# Refining a minibinder against a DUF2007 domain-containing protein

The target is a DUF2007 domain-containing protein, and the starting design is a 94-residue minibinder. Every structure and binding outcome here comes from a prediction model, not from measurement.

Target sequence: MERKAILLRNSSEESKEAENILKEFNIDYAQLFSTSEGRLPSIISPDSAYAYEGIEGVRLFARGANKTK

Starting design: SIVFTLPDARAEVTPLEDESEDGALYRMNLRLRVNGRTIVRTYTVRLRRENGRIRAVIRDENGNEVQRLLFTGSRRDVLGKVFEWLILYVRQLN

The predicted pose of the binder on its target:
């Protein structure tokens, strides 16, 4: 059974856009509102050890996930 | 030890080795509330510095790698993200 991608986020506009991107690309995900002082949004994929931080990271992740489906 | 807390989740983080500039190894004792039940799990988290980022390798109690993460920020920032990731990971299993 494949695990979902996990979006760590806050209430920023970048985090809202990250969620919109994941929905537009039909990516299965769970999310949590993070209290971390590190970069947000951040998305973690079970299929990759590469870090996807910030909205640019989320865009890169979403484009890569579509190509491998 | 470091403690991370959210309303339904807590983790105590304890060093297993002496910390160095390039890396550290921690035990993360996770306590969650899921559907009215308390779930307790132990993971190990190995951190290594990689070109201005920190790679975290997360293993379960049996030594099986369950995830790798690579993030910018401090060791504490990365450990906080690991804690938050684990909350959702454990929920998916239960």
């Amino acid at each position: 059974m494949e695990r979902k991608a996990i979006l760590l986020r806050n209430s920023s506009e970048e985090s809202k856009e990250a969620e919109n991107i994941l929905k537009e690309f039909n990516i299965d995900y769970a999310q949590l509102f993070s209290t971390s002082e590190g970069r947000l949004p951040s998305i973690i994929s079970p299929d990759s050890a590469y870090a996807y931080e910030g909205i640019e990271g989320v865009r890169l992740f979403a484009r890569g996930a579509n190509k491998t489906k | 030890s470091i403690v991370f807390t959210l309303p339904d989740a807590r983790a105590e983080v304890t060093p297993l080795e002496d910390e160095s500039e390039d890396g550290a190894l921690y035990r993360m004792n996770l306590r969650l509330r899921v559907n009215g039940r308390t779930i307790v799990r132990t993971y190990t988290v190995r951190l290594r510095r990689e070109n201005g980022r920190i790679r975290a390798v997360i293993r379960d109690e049996n030594g099986n790698e369950v995830q790798r993460l690579l993030f910018t920020g401090s060791r504490r920032d990365v450990l906080g993200k690991v804690f938050e990731w684990l909350i959702l990971y454990v929920r998916q299993l239960n």

The binder meets the target mainly through its sixth strand and first helix. On the strand, Q67, L69 and F71 gather around target I44, and T72 in the following loop hydrogen-bonds to target E53. On the helix, K81 forms a salt bridge with that same glutamate, and E84 hydrogen-bonds to target S34 and T35. Farther along, binder W85, I87 and L88 cover a nonpolar patch made of target I6, L32 and I44.

Each candidate makes one swap in the running best, which at first is the starting design. Swaps always name binder residues.

## 1. T72S

T72S probably makes a worse binder. In the loop after the strand, threonine hydrogen-bonds to target E53 through both backbone and side chain, and also rests against it. Serine keeps the bonds but, lacking the methyl group, gives up the packing.

Elsewhere, binder L70 gains a backbone hydrogen bond to target A49, while binder D77 loses touch with target E37 and binder Q92 loses its bond to target K4. These scattered changes leave the cause unclear. T72 stays.

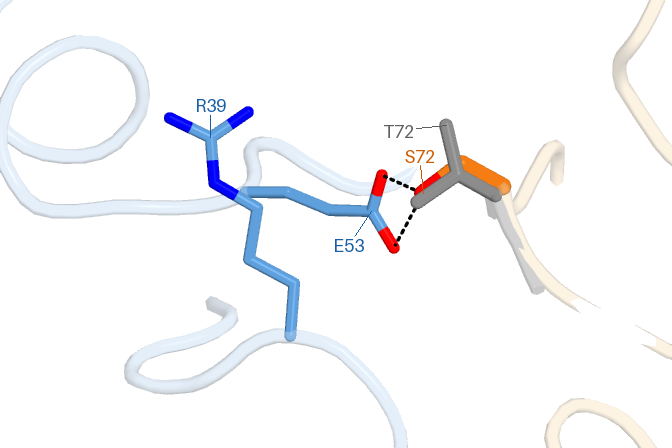
T72S beside target R39 and E53, with the old side chain in gray, the new one in orange and target residues in blue. These views use one predicted model apiece and draw its polar contacts as dashes; the description keeps to bonds found in a majority of the models.

## 2. G80I

Checked in silico, G80I looks like an upgrade. Glycine at this helix position has no side chain and makes no lasting contact with the target. Isoleucine reaches across to S36 in a target loop.

The added contact may account for the gain. Glycine is also a poor helix former, so replacing it could steady the segment that carries binder K81 and E84. G80I joins the running best.

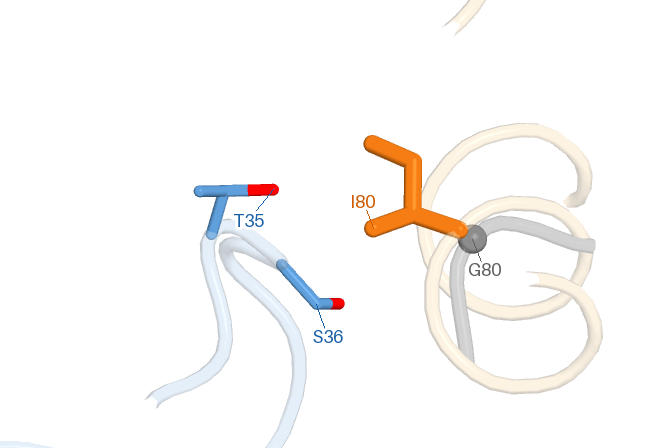
G80I shown with target T35 and S36.

## 3. W85F

Predicted binding rises with W85F. Tryptophan in the helix lies against target I6 and I44, and phenylalanine touches the same residues, so the contacts alone do not explain the gain. A smaller, wholly nonpolar ring may simply sit more comfortably against these isoleucines than the bulky indole. The running best now carries G80I and W85F.

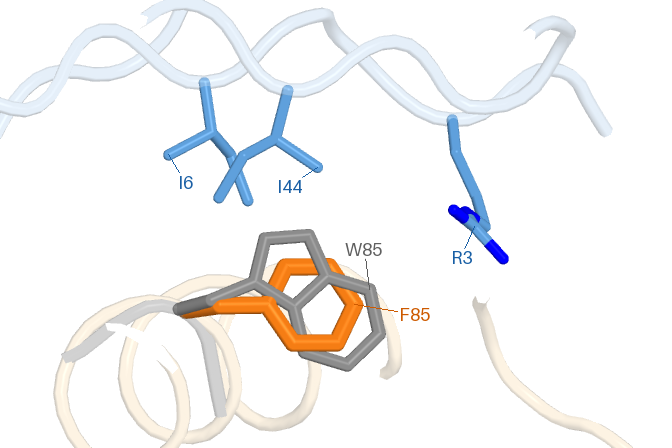
W85F shown with target R3, I6 and I44.

## 4. R68S

The modelled interaction suffers with R68S. Arginine on the strand leans against target A49, whereas serine only grazes the loop from S48 to Y50. Binder R55 picks up a hydrogen bond to the backbone of target A49, but binder Q67 loses contact with target I44, and binder F71 with target E53.

Arginine's long stem probably supplies packing that helps seat the whole strand. R68 is kept.

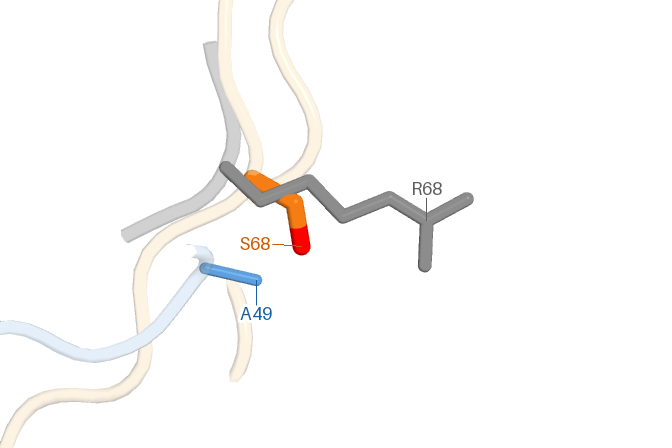
R68S shown with target A49.

## 5. T72S

T72S, now tested alongside G80I and W85F, is probably a neutral change. Serine again keeps the hydrogen bonds to target E53 and loses the packing against it, but this time the other contacts hold.

Read together with candidate 1, this suggests that threonine's methyl group is not essential and that the effect of removing it may depend on the surrounding design. With no predicted gain, the running best keeps T72.

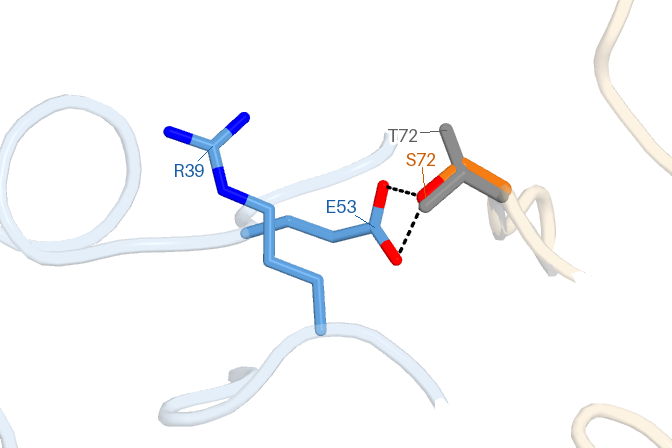
T72S shown with target R39 and E53.

## 6. F85H

In silico, F85H looks like a downgrade. Histidine still touches target I6 and I44, just as phenylalanine does, so the difference probably lies in the chemistry of the ring. Its polar nitrogens prefer water or hydrogen-bond partners, and isoleucine side chains offer neither. F85 remains.

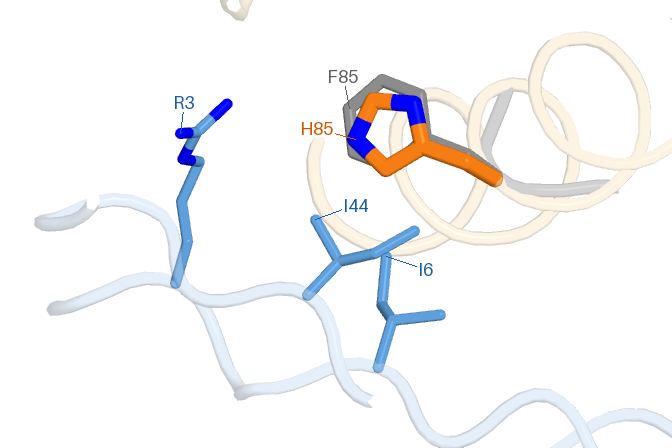
F85H shown with target R3, I6 and I44.

## 7. E84L

With E84L, predicted binding drops sharply. The helix glutamate does double duty: it lies against target L8, L32 and S34, and it hydrogen-bonds to S34 and to both the side chain and backbone of T35. With leucine, the model cannot place the binder reliably, so there are no new contacts to interpret.

Leucine could offer nonpolar surface, but its side chain cannot accept hydrogen bonds. That suggests the polar tip is a key anchor. E84 stays.

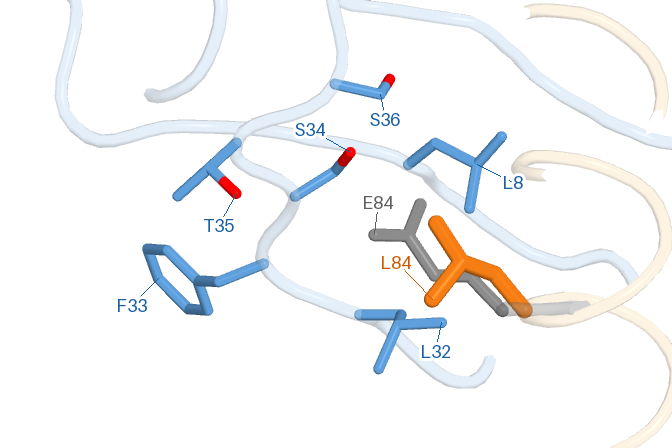
E84L shown with target L8 and the stretch from L32 to S36.

## 8. L69K

The computed interaction suffers badly with L69K. Leucine on the strand sits against target I44. Lysine still reaches I44 and also touches target S48, but neighboring contacts fall away: binder Q67 loses its hydrogen bond to target R3, binder R68 leaves target A49, and binder F71 leaves target E53.

The likely problem is a charge brought into a nonpolar spot with no salt bridge to compensate, unsettling the strand. The running best keeps L69.

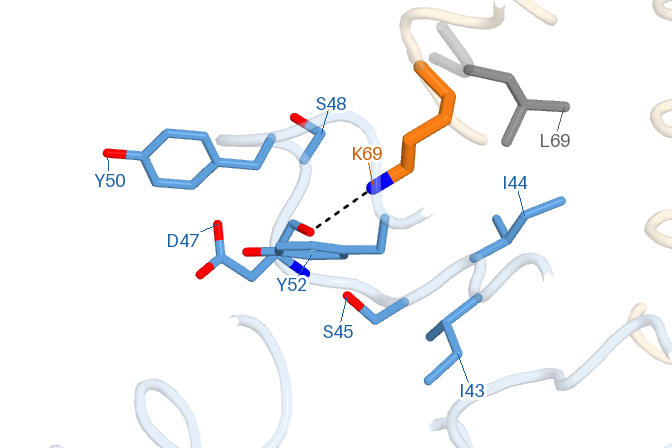
L69K shown with target residues including I44, S45, S48 and Y50.

## 9. Q92D

Q92D probably leaves binding about the same. Near the end of the helix, glutamine touches target K4 and hydrogen-bonds to its backbone. The shorter aspartate makes no persistent contact, despite a charge that might have suited the lysine. Binder E84 also loses contact with target L8, and binder L88 with target A30 and Q31.

These losses carry little predicted cost, which suggests that the bond at this edge is dispensable. Q92 is retained, since the swap offers no advantage.

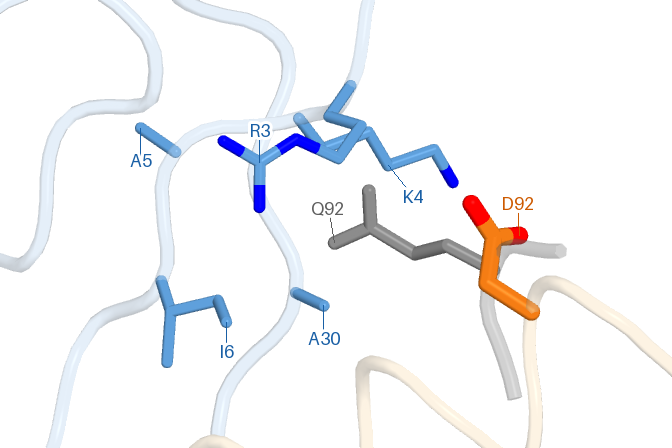
Q92D shown with target R3 to I6 and A30.

## 10. F85V

Checked computationally, F85V looks like a step down. Phenylalanine spans target I6 and I44, while valine keeps I44 and trades I6 for L8. On the strand, binder Q67 loses its hydrogen bonds to target R3 and S45, along with its contact with I44.

Valine is nonpolar but probably too short to fill the same space, and the effect seems to spread from helix to strand. F85 stays.

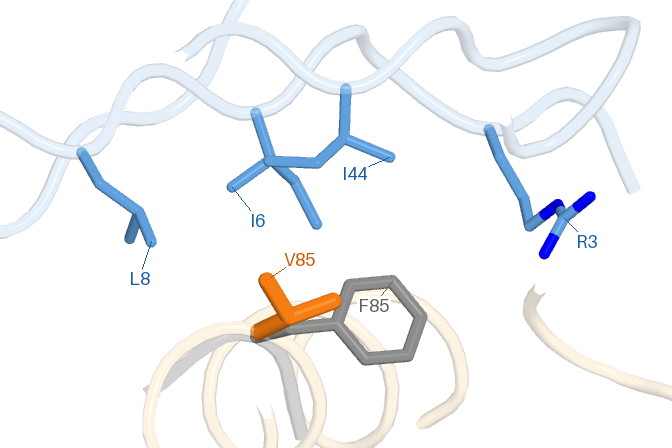
F85V shown with target R3, I6, L8 and I44.

## 11. Y89E

Predicted binding falls with Y89E. Tyrosine in the helix lies against target R3. Glutamate replaces that packing with a salt bridge to the same arginine, while the backbone of binder V66 loses its hydrogen bond to R3.

A charge pair looks attractive, but one exposed to water often contributes little. The broad tyrosine ring may be better at holding the arginine where the strand can also engage it. Y89 is kept.

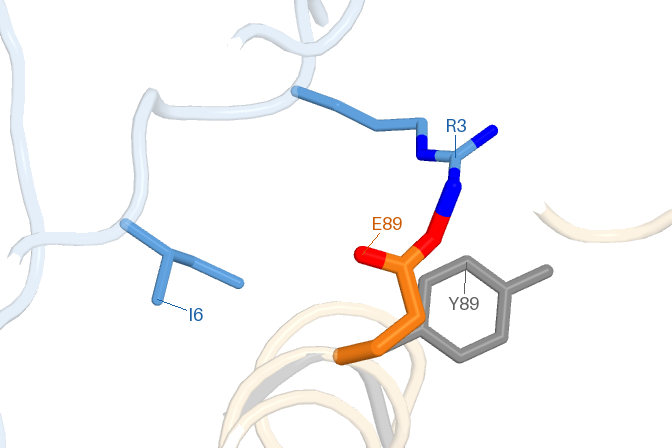
Y89E shown with target R3 and I6.

## 12. F71L

The modelled interaction is essentially unaffected by F71L. In the running best, this strand phenylalanine touches target I44 and E53. Leucine touches A51 and E53 instead, and binder L70 gains a backbone-to-backbone hydrogen bond with target A49.

The gains and losses may roughly cancel, and an aromatic ring appears unnecessary here. The running best keeps F71.

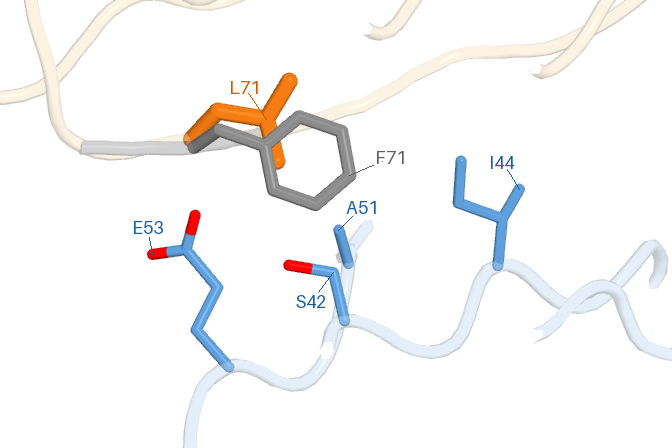
F71L shown with target S42, I44, A51 and E53.

## 13. E84K

E84K probably makes a far worse binder. The swap reverses the charge of the helix residue that hydrogen-bonds to target S34 and T35, and the model no longer settles on a trustworthy arrangement of the complex.

Lysine has a long stem, as glutamate does, but its tip donates hydrogen bonds and cannot accept them. Leucine and lysine thus lack the same ability, which strengthens the inference that this target loop needs an acceptor. E84 remains.

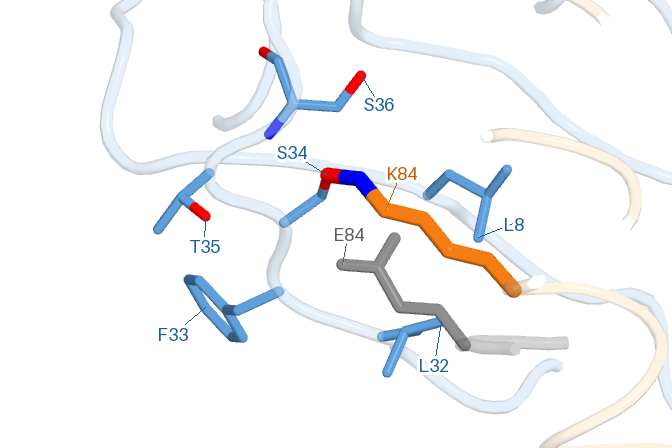
E84K shown with target L8 and residues L32 through S36.

## 14. F71M

In silico, F71M looks like an improvement. Methionine gives up phenylalanine's contacts with target I44 and E53 and rests against A51. Next door, binder L70 gains backbone-to-backbone hydrogen bonds with both target A49 and A51.

A flexible, unbranched side chain may let the strand draw closer to this target loop. Leucine allowed the A49 bond without a predicted benefit, so the added bond to A51 could be what matters. F71M joins G80I and W85F in the running best.

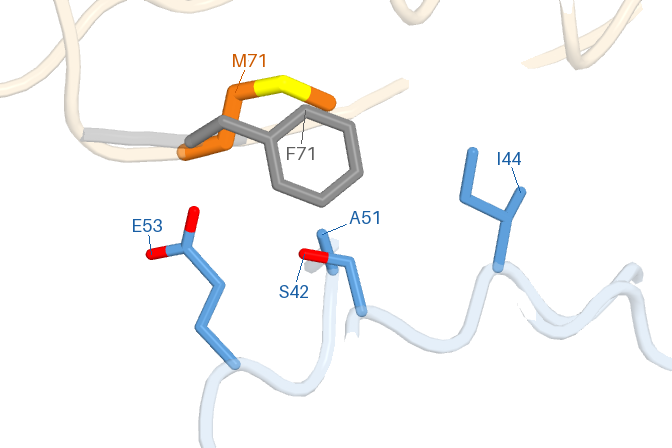
F71M shown with target S42, I44, A51 and E53.

## 15. F85V

Predicted binding drops steeply when F85V is made in the design carrying M71. Phenylalanine still bridges target I6 and I44, but with valine the binder's position on the target becomes too uncertain to describe.

The direction matches candidate 10, and the penalty is larger. One possibility is that, with binder position 71 no longer touching target I44, the interface depends more on the ring at 85. F85 stays.

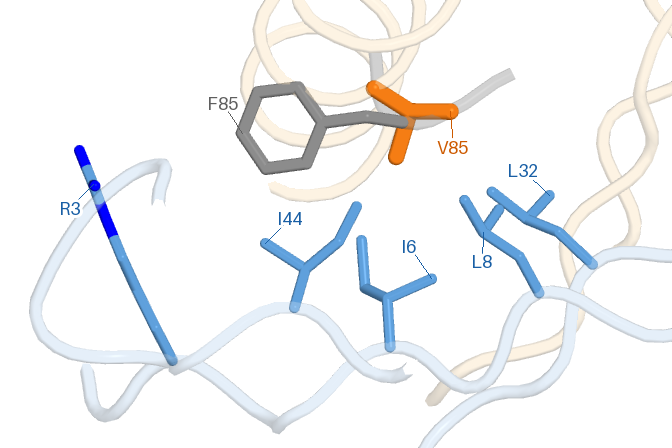
F85V shown with target R3, I6, L8, L32 and I44.

## 16. I80T

The computed interaction is about the same with I80T. Threonine touches target S36 from the helix just as isoleucine does. Both branch close to the backbone, and either may supply the contact that glycine lacked, so strong hydrophobicity seems unnecessary. The running best keeps I80.

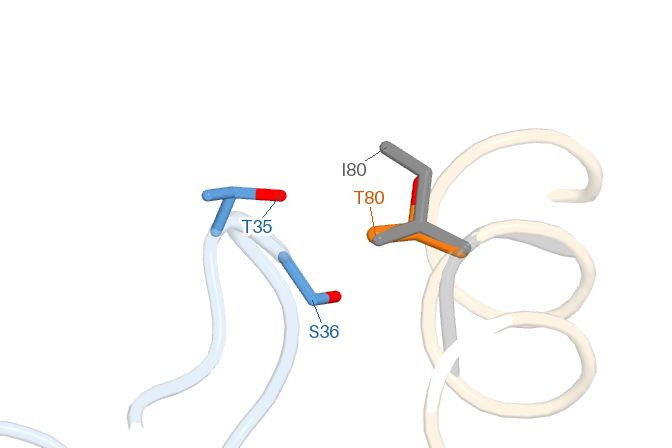
I80T shown with target T35 and S36.

## The final design

The best design overall comes from candidate 14 and carries F71M, G80I and W85F. It is predicted to bind far better than the starting design, and its interface is modelled with confidence.

Final sequence: SIVFTLPDARAEVTPLEDESEDGALYRMNLRLRVNGRTIVRTYTVRLRRENGRIRAVIRDENGNEVQRLLMTGSRRDVLIKVFEFLILYVRQLN

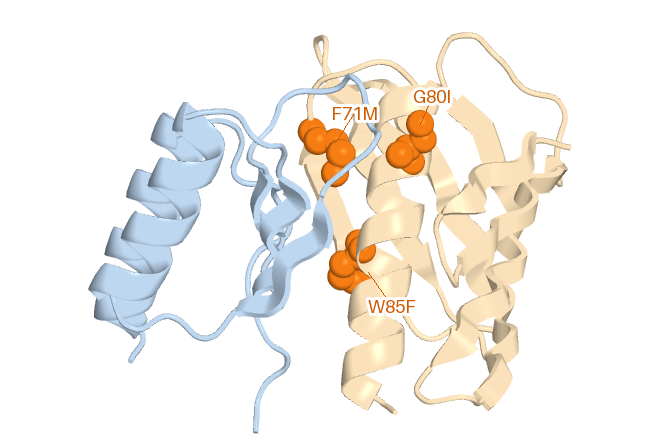
The whole final complex, with the target in pale blue, the binder in pale orange and side chains that differ from the start as orange spheres.

## What this target wants from a binder

The predictions favor a nonpolar center over target I6 and I44, supplied by leucine at binder position 69 and phenylalanine at 85. The ring at 85 is preferred to larger tryptophan, polar histidine and small valine. Beside this center, they strongly favor glutamate at 84, apparently as a hydrogen-bond acceptor for target S34 and T35.

Along the strand, they favor long arginine at 68 and flexible methionine at 71, which accompanies backbone bonding to target A49 and A51. On the helix, they favor a side chain at 80 that reaches target S36, and tyrosine at 89 against target R3. Position 92 appears tolerant, while threonine is the safer choice at 72. Binder K81 and L88 also make extensive contacts, but no swap tests them.

The main things to avoid, according to the predictions, are removing the acceptor at 84, putting a positive charge at 69, shrinking 85 to valine or 68 to serine, and trading the ring at 89 for a salt bridge.